# Side-chain replacements in a minibinder against a NIPSNAP family protein

The target is a NIPSNAP family protein from Chloroflexota.

Target sequence: MVIYNMRIYDLKPGKLEEYMSAMREVAVPLRREYGVPLAGWFYTEIGSINRIYHIWAYKDLEHYEQKKEEVYTDPRWVNEYIPRVLPLIESQYDQMVKSADFWNGFSEDTAFESD

Starting binder sequence: SDAEAELDRRIREAVVLGKKVKKADPKVSPDSVFQYLIMYAKGDFDSLTAKMVRDGFTREEVQELFDEARAEVAAELAAEADN

Folding the sequences together gives this model.
């Protein structure tokens, strides 16, 4: 049963693009290599500025724990990603959530539906 | 600047701390370690110590881990200055 890790970060003022660069260059490709799909990545346009939401899919809680261990011990996460992003983060919160049955998530099939 | 250099040192120390914490207690969750790194990078050492004690470290172990991380980074910086 698919479960999602929803991560909510408040970034320091003016640090959104720097954070997105680290995510684009390191975290997203790294998680892709480990088979952890990106389910959503959002930032505030109006409201609580400097806030991001990023959501990752896992098969179940056991898969979540296994993949977190693998990713968080990878030298690219430890030595590249972490040093780049730690100075950008003001606060962090995360939770495990499920998707509603009327929402199929953003899959490759969903991405092509409008055609 | 001196503030930028101090932040850089603290970030390096945080990374080293994470490695040492995981070695000292392999059962600590990766998310807990990430929280430790954020608190360390912010310089929130009182909250970090309290969190690590709640997670099963003694205060003495926490201080030793901080000292080891600082010493390792100091050695790294000294080696870089020799080049």
């Amino acid at each position: 049963m698919v479960i999602y890790n929803m991560r909510i970060y408040d970034l320091k003022p003016g640090k959104l693009e720097e954070y997105m660069s680290a995510m684009r260059e390191v975290a997203v490709p790294l998680r892709r290599e480990y088979g952890v799909p990106l389910a959503g990545w959002f930032y505030t346009e109006i409201g609580s500025i400097n806030r991001i939401y990023h959501i990752w899919a896992y098969k179940d809680l056991e898969h979540y724990e296994q993949k977190k261990e693998e990713v968080y011990t990878d030298p690219r996460w430890v030595n590249e990603y972490i040093p780049r992003v730690l100075p950008l983060i003001e606060s962090q919160y995360d939770q495990m959530v499920k998707s509603a049955d009327f929402w199929n998530g953003f899959s490759e099939d969903t991405a092509f539906e409008s055609d | 600047s001196d503030a930028e250099a101090e932040l850089d040192r603290r970030i390096r120390e945080a990374v080293v701390l994470g490695k040492k914490v995981k070695k000292a207690d392999p059962k600590v969750s990766p998310d807990s370690v990430f929280q430790y790194l954020i608190m360390y990078a912010k310089g929130d050492f009182d909250s970090l110590t309290a969190k690590m004690v709640r997670d099963g470290f003694t205060r003495e172990e926490v201080q030793e881990l901080f000292d080891e991380a600082r010493a390792e980074v100091a050695a790294e910086l000294a080696a870089e200055a020799d080049n």

All structures and outcomes here come from computation, not from experiment.

## F34→V

The first mutant, F34→V, is far inferior by the score to the starting design, which remains the baseline. In binder helix 2, F34 rests against target I82 and Q92. With valine, the binder cannot be placed reliably, suggesting that a small, branched side chain cannot stand in for the ring.

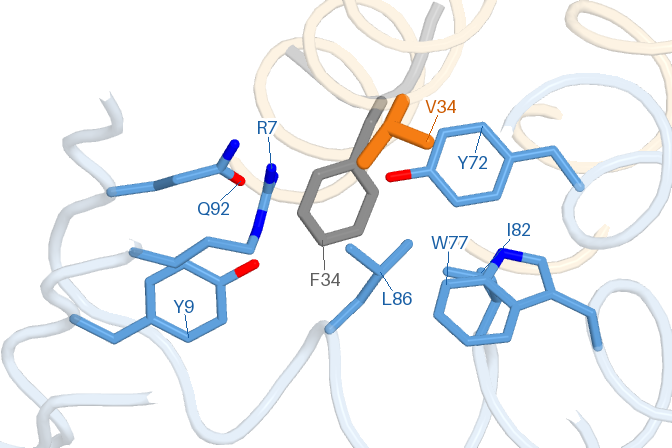
F34→V near target Y9, I82 and Q92, with the old side chain gray, the new one orange and target residues blue. Dashes in these pictures mark polar contacts in a single prediction; the text goes by what most predictions agree on, which may be fewer bonds.

## K19→Q + F34→Y

Together, K19→Q + F34→Y also score far below the baseline. Binder K19, in helix 1, normally hydrogen-bonds to target N79, but this mutant has no dependable binding geometry. Tyrosine's added hydroxyl may be hard to bury, although either replacement could be responsible.

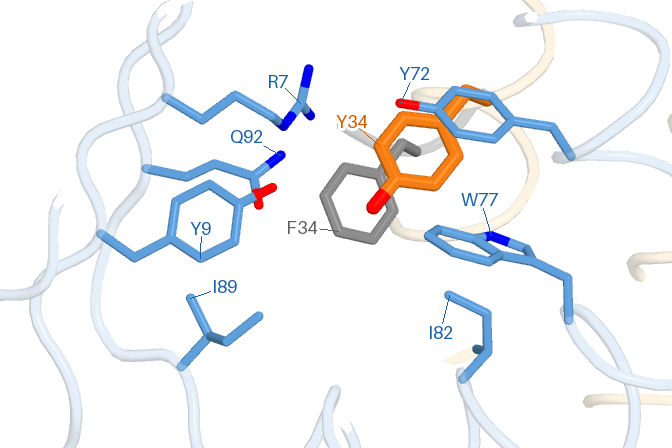
F34→Y among target Y9, Y72, I82 and Q92.

## I11→V + D82→N

The pair I11→V + D82→N is superior by the score and becomes the baseline. In helix 1, I11 touches target P83, L86 and P87; the shorter valine keeps only the two prolines. Binder position 82, in helix 4, makes no lasting contact either way. Valine may fit more comfortably against the rigid prolines, but its effect is not isolated.

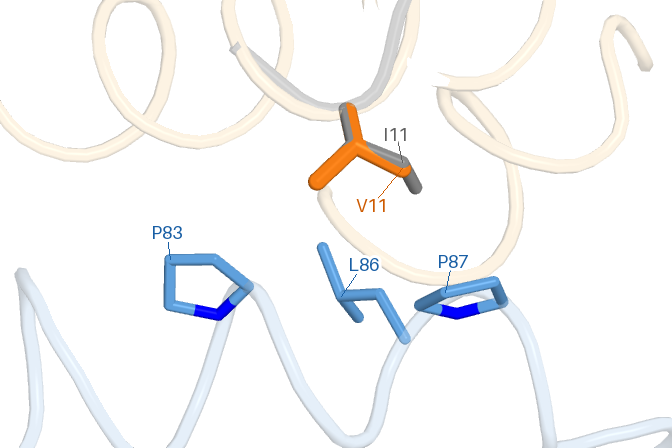
I11→V beside target P83, L86 and P87.

## A41→I

With A41→I, the mutant is inferior by a wide margin. Binder A41, in helix 2, only grazes target L86, and isoleucine leaves no trustworthy model of the complex. There is probably little room here for more than a methyl group.

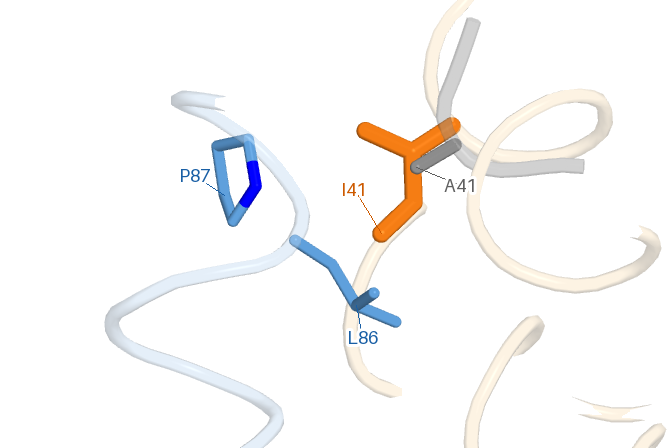
A41→I near target L86 and P87.

## S47→A

S47→A leaves the score about level, and the baseline keeps its serine. Neither residue at this helix 3 position steadily touches the target, so losing the hydroxyl presumably costs the interface little.

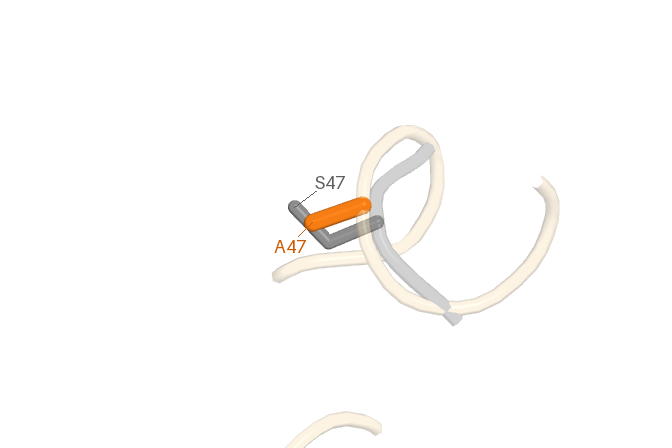
S47→A, with no target residue near enough to draw.

## K19→F

By the score, K19→F is inferior. In the baseline, K19 lies against target V78 and hydrogen-bonds to target N79. Phenylalanine preserves the packing but cannot donate that bond, a likely reason for the decline even though binder D31 gains a hydrogen bond to target Y72.

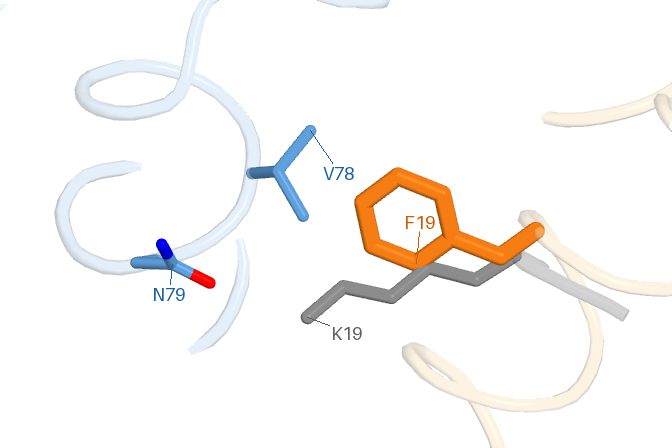
K19→F beside target V78 and N79.

## K19→E

The charge reversal K19→E is also inferior to the baseline. Glutamate merely brushes target V78 and makes no bond to N79. Lysine seems to suit this spot because it offers both a long hydrocarbon stem and a hydrogen-bond donor at its tip.

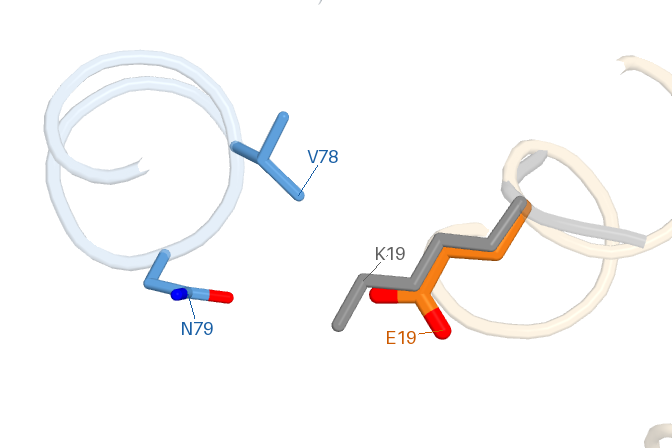
K19→E beside target V78 and N79.

## K19→T + F34→I

Combining K19→T + F34→I gives a far inferior score. The baseline's F34 nestles among target Y9, Y72, I82 and Q92, whereas the mutant has no convincing placement. Threonine lacks lysine's reach and isoleucine lacks the flat aromatic face, so both may contribute.

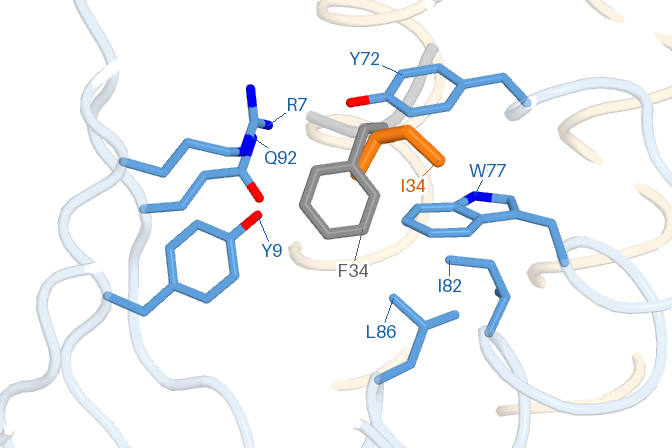
F34→I among target Y9, Y72, I82 and Q92.

## K42→Y

K42→Y proves far inferior by the score. From helix 2, K42 forms a salt bridge with target E90 and a hydrogen bond to its backbone. With tyrosine the binder's position becomes uncertain, plausibly because a neutral ring cannot reproduce that charge pairing.

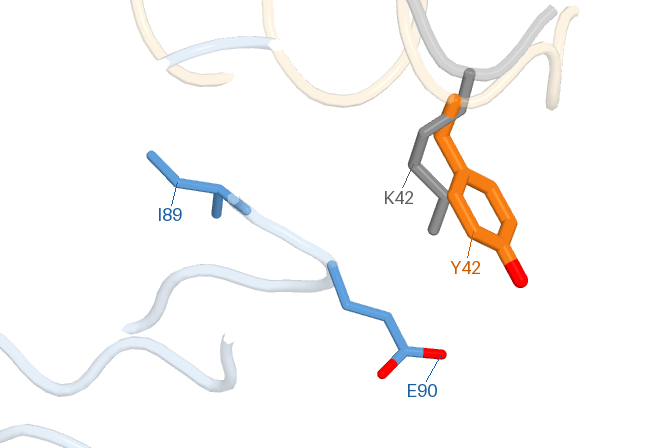
K42→Y near target I89 and E90.

## V11→W + V15→L

The mutant carrying V11→W + V15→L is far inferior to the baseline. Both helix 1 valines sit against target P83, and V11 also meets target P87. No reliable complex emerges once both are enlarged, which suggests crowding without showing which replacement causes it.

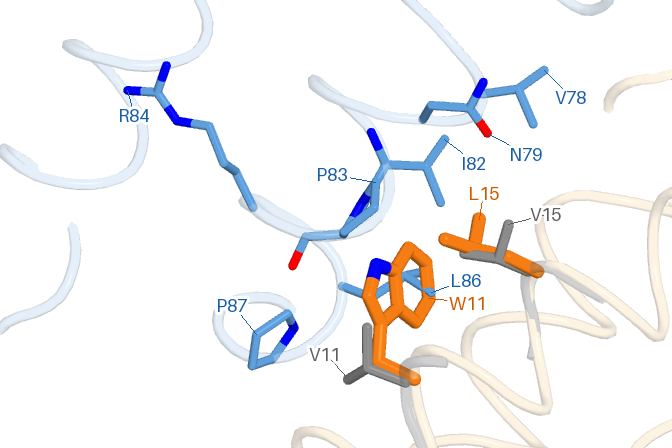
V11→W + V15→L laid onto the earlier design's pose, near target I82, P83, L86 and P87.

## Q35→H

For Q35→H, the score is inferior. Binder Q35, in helix 2, hydrogen-bonds to both the backbone and the side chain of target Q92. Histidine keeps only the side-chain bond, perhaps because its ring cannot match the geometry of the flexible glutamine.

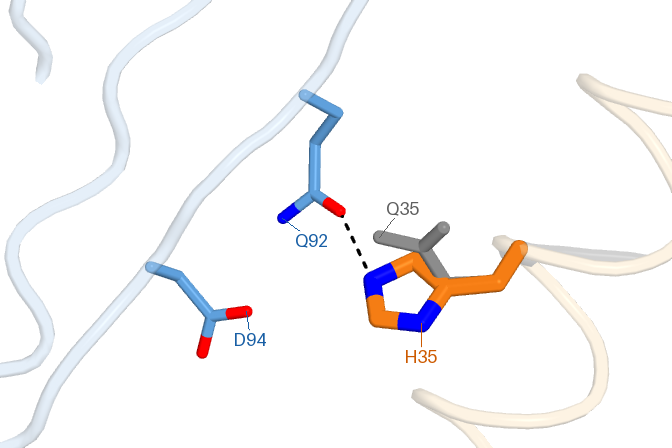
Q35→H near target Q92 and D94.

## M39→D + L48→A

M39→D + L48→A comes out superior by the score, and both replacements join the baseline. Neither position, in helices 2 and 3 respectively, steadily contacts the target before or after. Elsewhere, binder D31 gains packing against target K68 and a hydrogen bond to Y72, while binder F34 loses touch with target Q92. The binder may settle differently, but the contacts give no clear explanation.

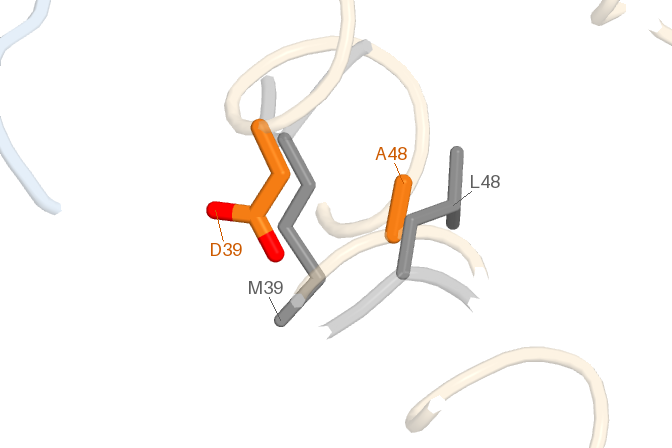
M39→D + L48→A, with no target residue near enough to draw.

## L37→Q + R70→Q

The score is essentially unchanged by L37→Q + R70→Q, so neither is kept. In helix 2, glutamine leans on target L86 as leucine does, while position 70 in helix 4 has no persistent partner. Binder F34 picks up target I89 and Q92, and binder K42 regains its salt bridge with target E90. Extra contacts evidently need not improve a design.

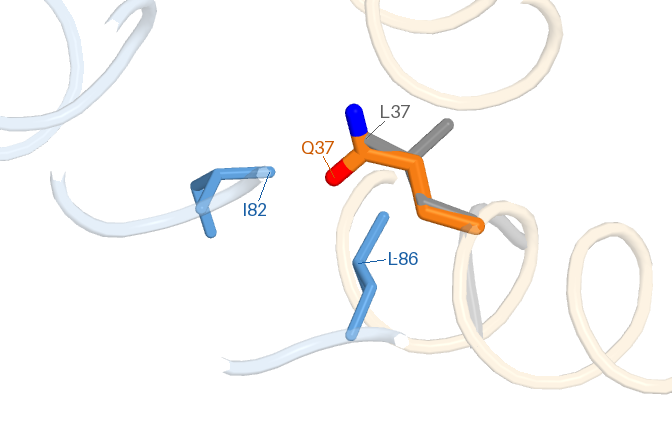
L37→Q beside target I82 and L86.

## S29→D

S29→D is superior by the score and is carried forward. The serine, in a binder loop, has no steady partner, whereas aspartate forms a salt bridge with target K68. Binder F34 also gains target I89 and Q92, and binder K42 pairs with target E90; binder P30 and D31 lose packing against target E69 and K68, respectively. The same F34 and K42 gains bring no net benefit in the previous mutant, so the new charge pair is the likelier cause.

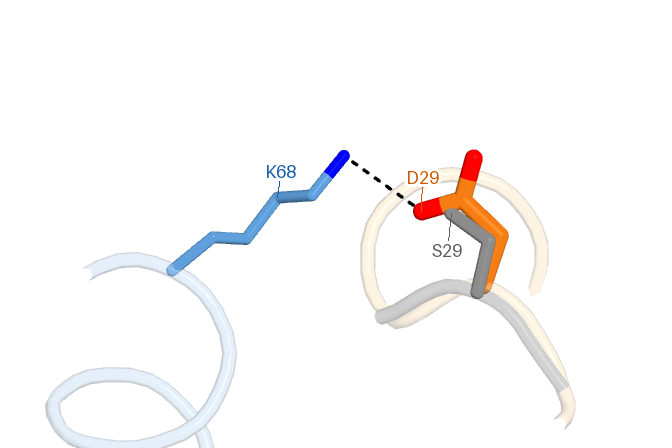
S29→D beside target K68.

## V11→F

Against the new baseline, V11→F is far inferior. Valine touches target P83 and P87, but phenylalanine retains only P87. Binder L7, F34 and K42 also lose contacts with target P87, L86 and E90, respectively, the last being the salt bridge. Such scattered losses suggest that the bulky ring pushes the binder out of position.

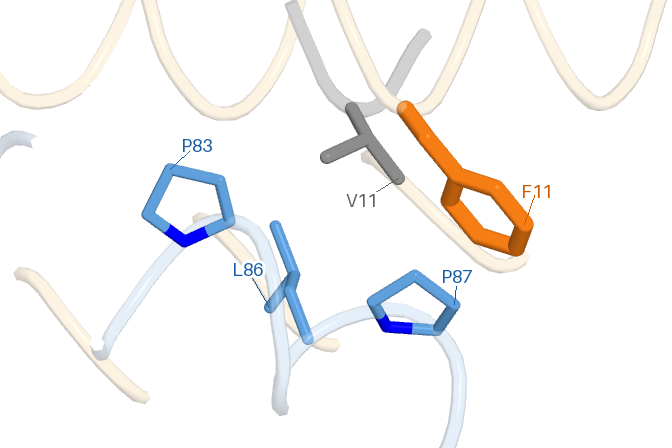
V11→F beside target P83, L86 and P87.

## D31→E + I38→W

A far inferior score follows from D31→E + I38→W, both in helix 2. D31 forms salt bridges with target R7 and K68 and hydrogen bonds to Y64 and Y72. Of these, the longer glutamate keeps only R7 and Y72, and it stays near the like-charged target D94. Tryptophan adds target L86 to isoleucine's contacts with I89 and Q92.

Meanwhile, binder F34 loses target Y9 and I89, and binder K42 loses its bond to the target E90 backbone. A disrupted polar network, excess bulk or both could be responsible.

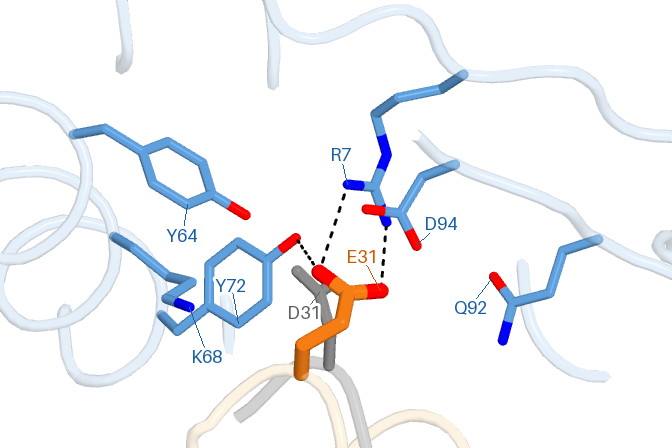
D31→E among target R7, Y64, K68, Y72 and D94.

## V15→I + L37→F

V15→I + L37→F is likewise far inferior by the score. Each larger side chain keeps its target partner, P83 and L86 respectively, and adds target I82. However, binder V11, K19 and F34 lose their packing against target P83, V78 and L86, in that order. The added bulk appears to displace established contacts.

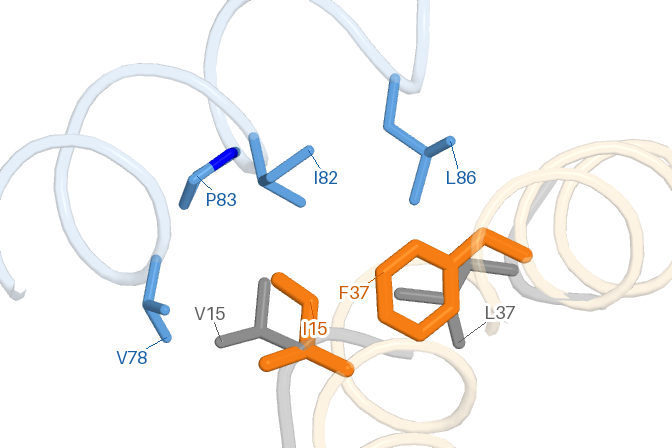
V15→I + L37→F near target V78, I82, P83 and L86.

## V11→F + K19→D

With V11→F + K19→D, the mutant is far inferior to the baseline. Its placement is too uncertain to show what becomes of helix 1's contacts with target V78, N79, P83 and P87. V11→F is already very costly alone, and aspartate probably shares glutamate's shortcomings at position 19.

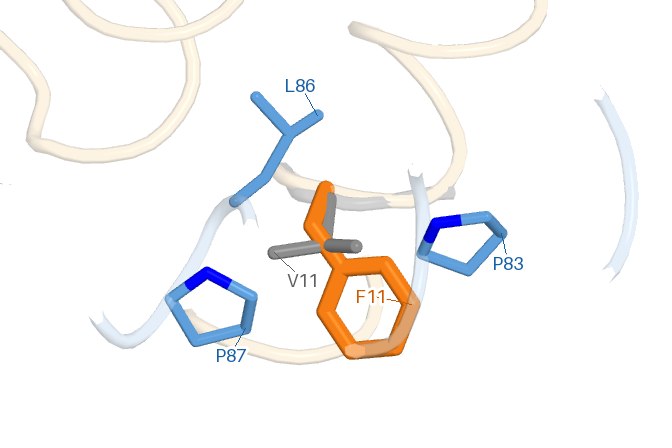
V11→F near target P83, L86 and P87.

## What this target wants from a binder

The best design overall carries I11→V + S29→D + M39→D + L48→A + D82→N. It is far superior to the start by the score, and its interface is predicted with confidence.

Final binder sequence: SDAEAELDRRVREAVVLGKKVKKADPKVDPDSVFQYLIDYAKGDFDSATAKMVRDGFTREEVQELFDEARAEVAAELAAEANN

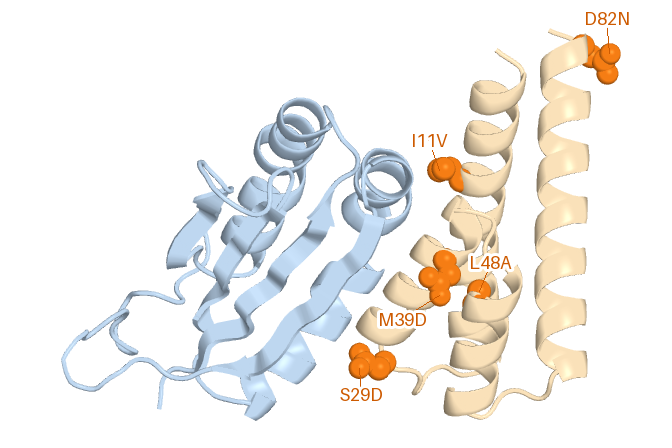
The final complex, with the target pale blue, the binder pale orange and side chains that differ from the start as orange spheres.

The predictions favor a closely fitted nonpolar center. Binder F34 lies among target Y9, I82, L86, I89 and Q92, flanked by the binder's L37 and I38, although position 37 appears to tolerate glutamine. Compact valines at binder positions 11 and 15 suit the target's P83 and P87 patch, and position 41 does better as alanine than as isoleucine.

Around that center, the predictions favor polar side chains of matching charge and reach: D29 for target K68, D31 for target R7, Y64, K68 and Y72, and Q35 for target Q92. Binder K19 and K42 serve target N79 and E90. Binder K22 pairs with target E69, though no mutant tests it.

The models disfavor replacing F34, giving up the lysines at 19 and 42, and adding bulk at 11 or 41. Larger residues at 15, 31, 37 and 38 also look risky, but that evidence comes only from paired replacements.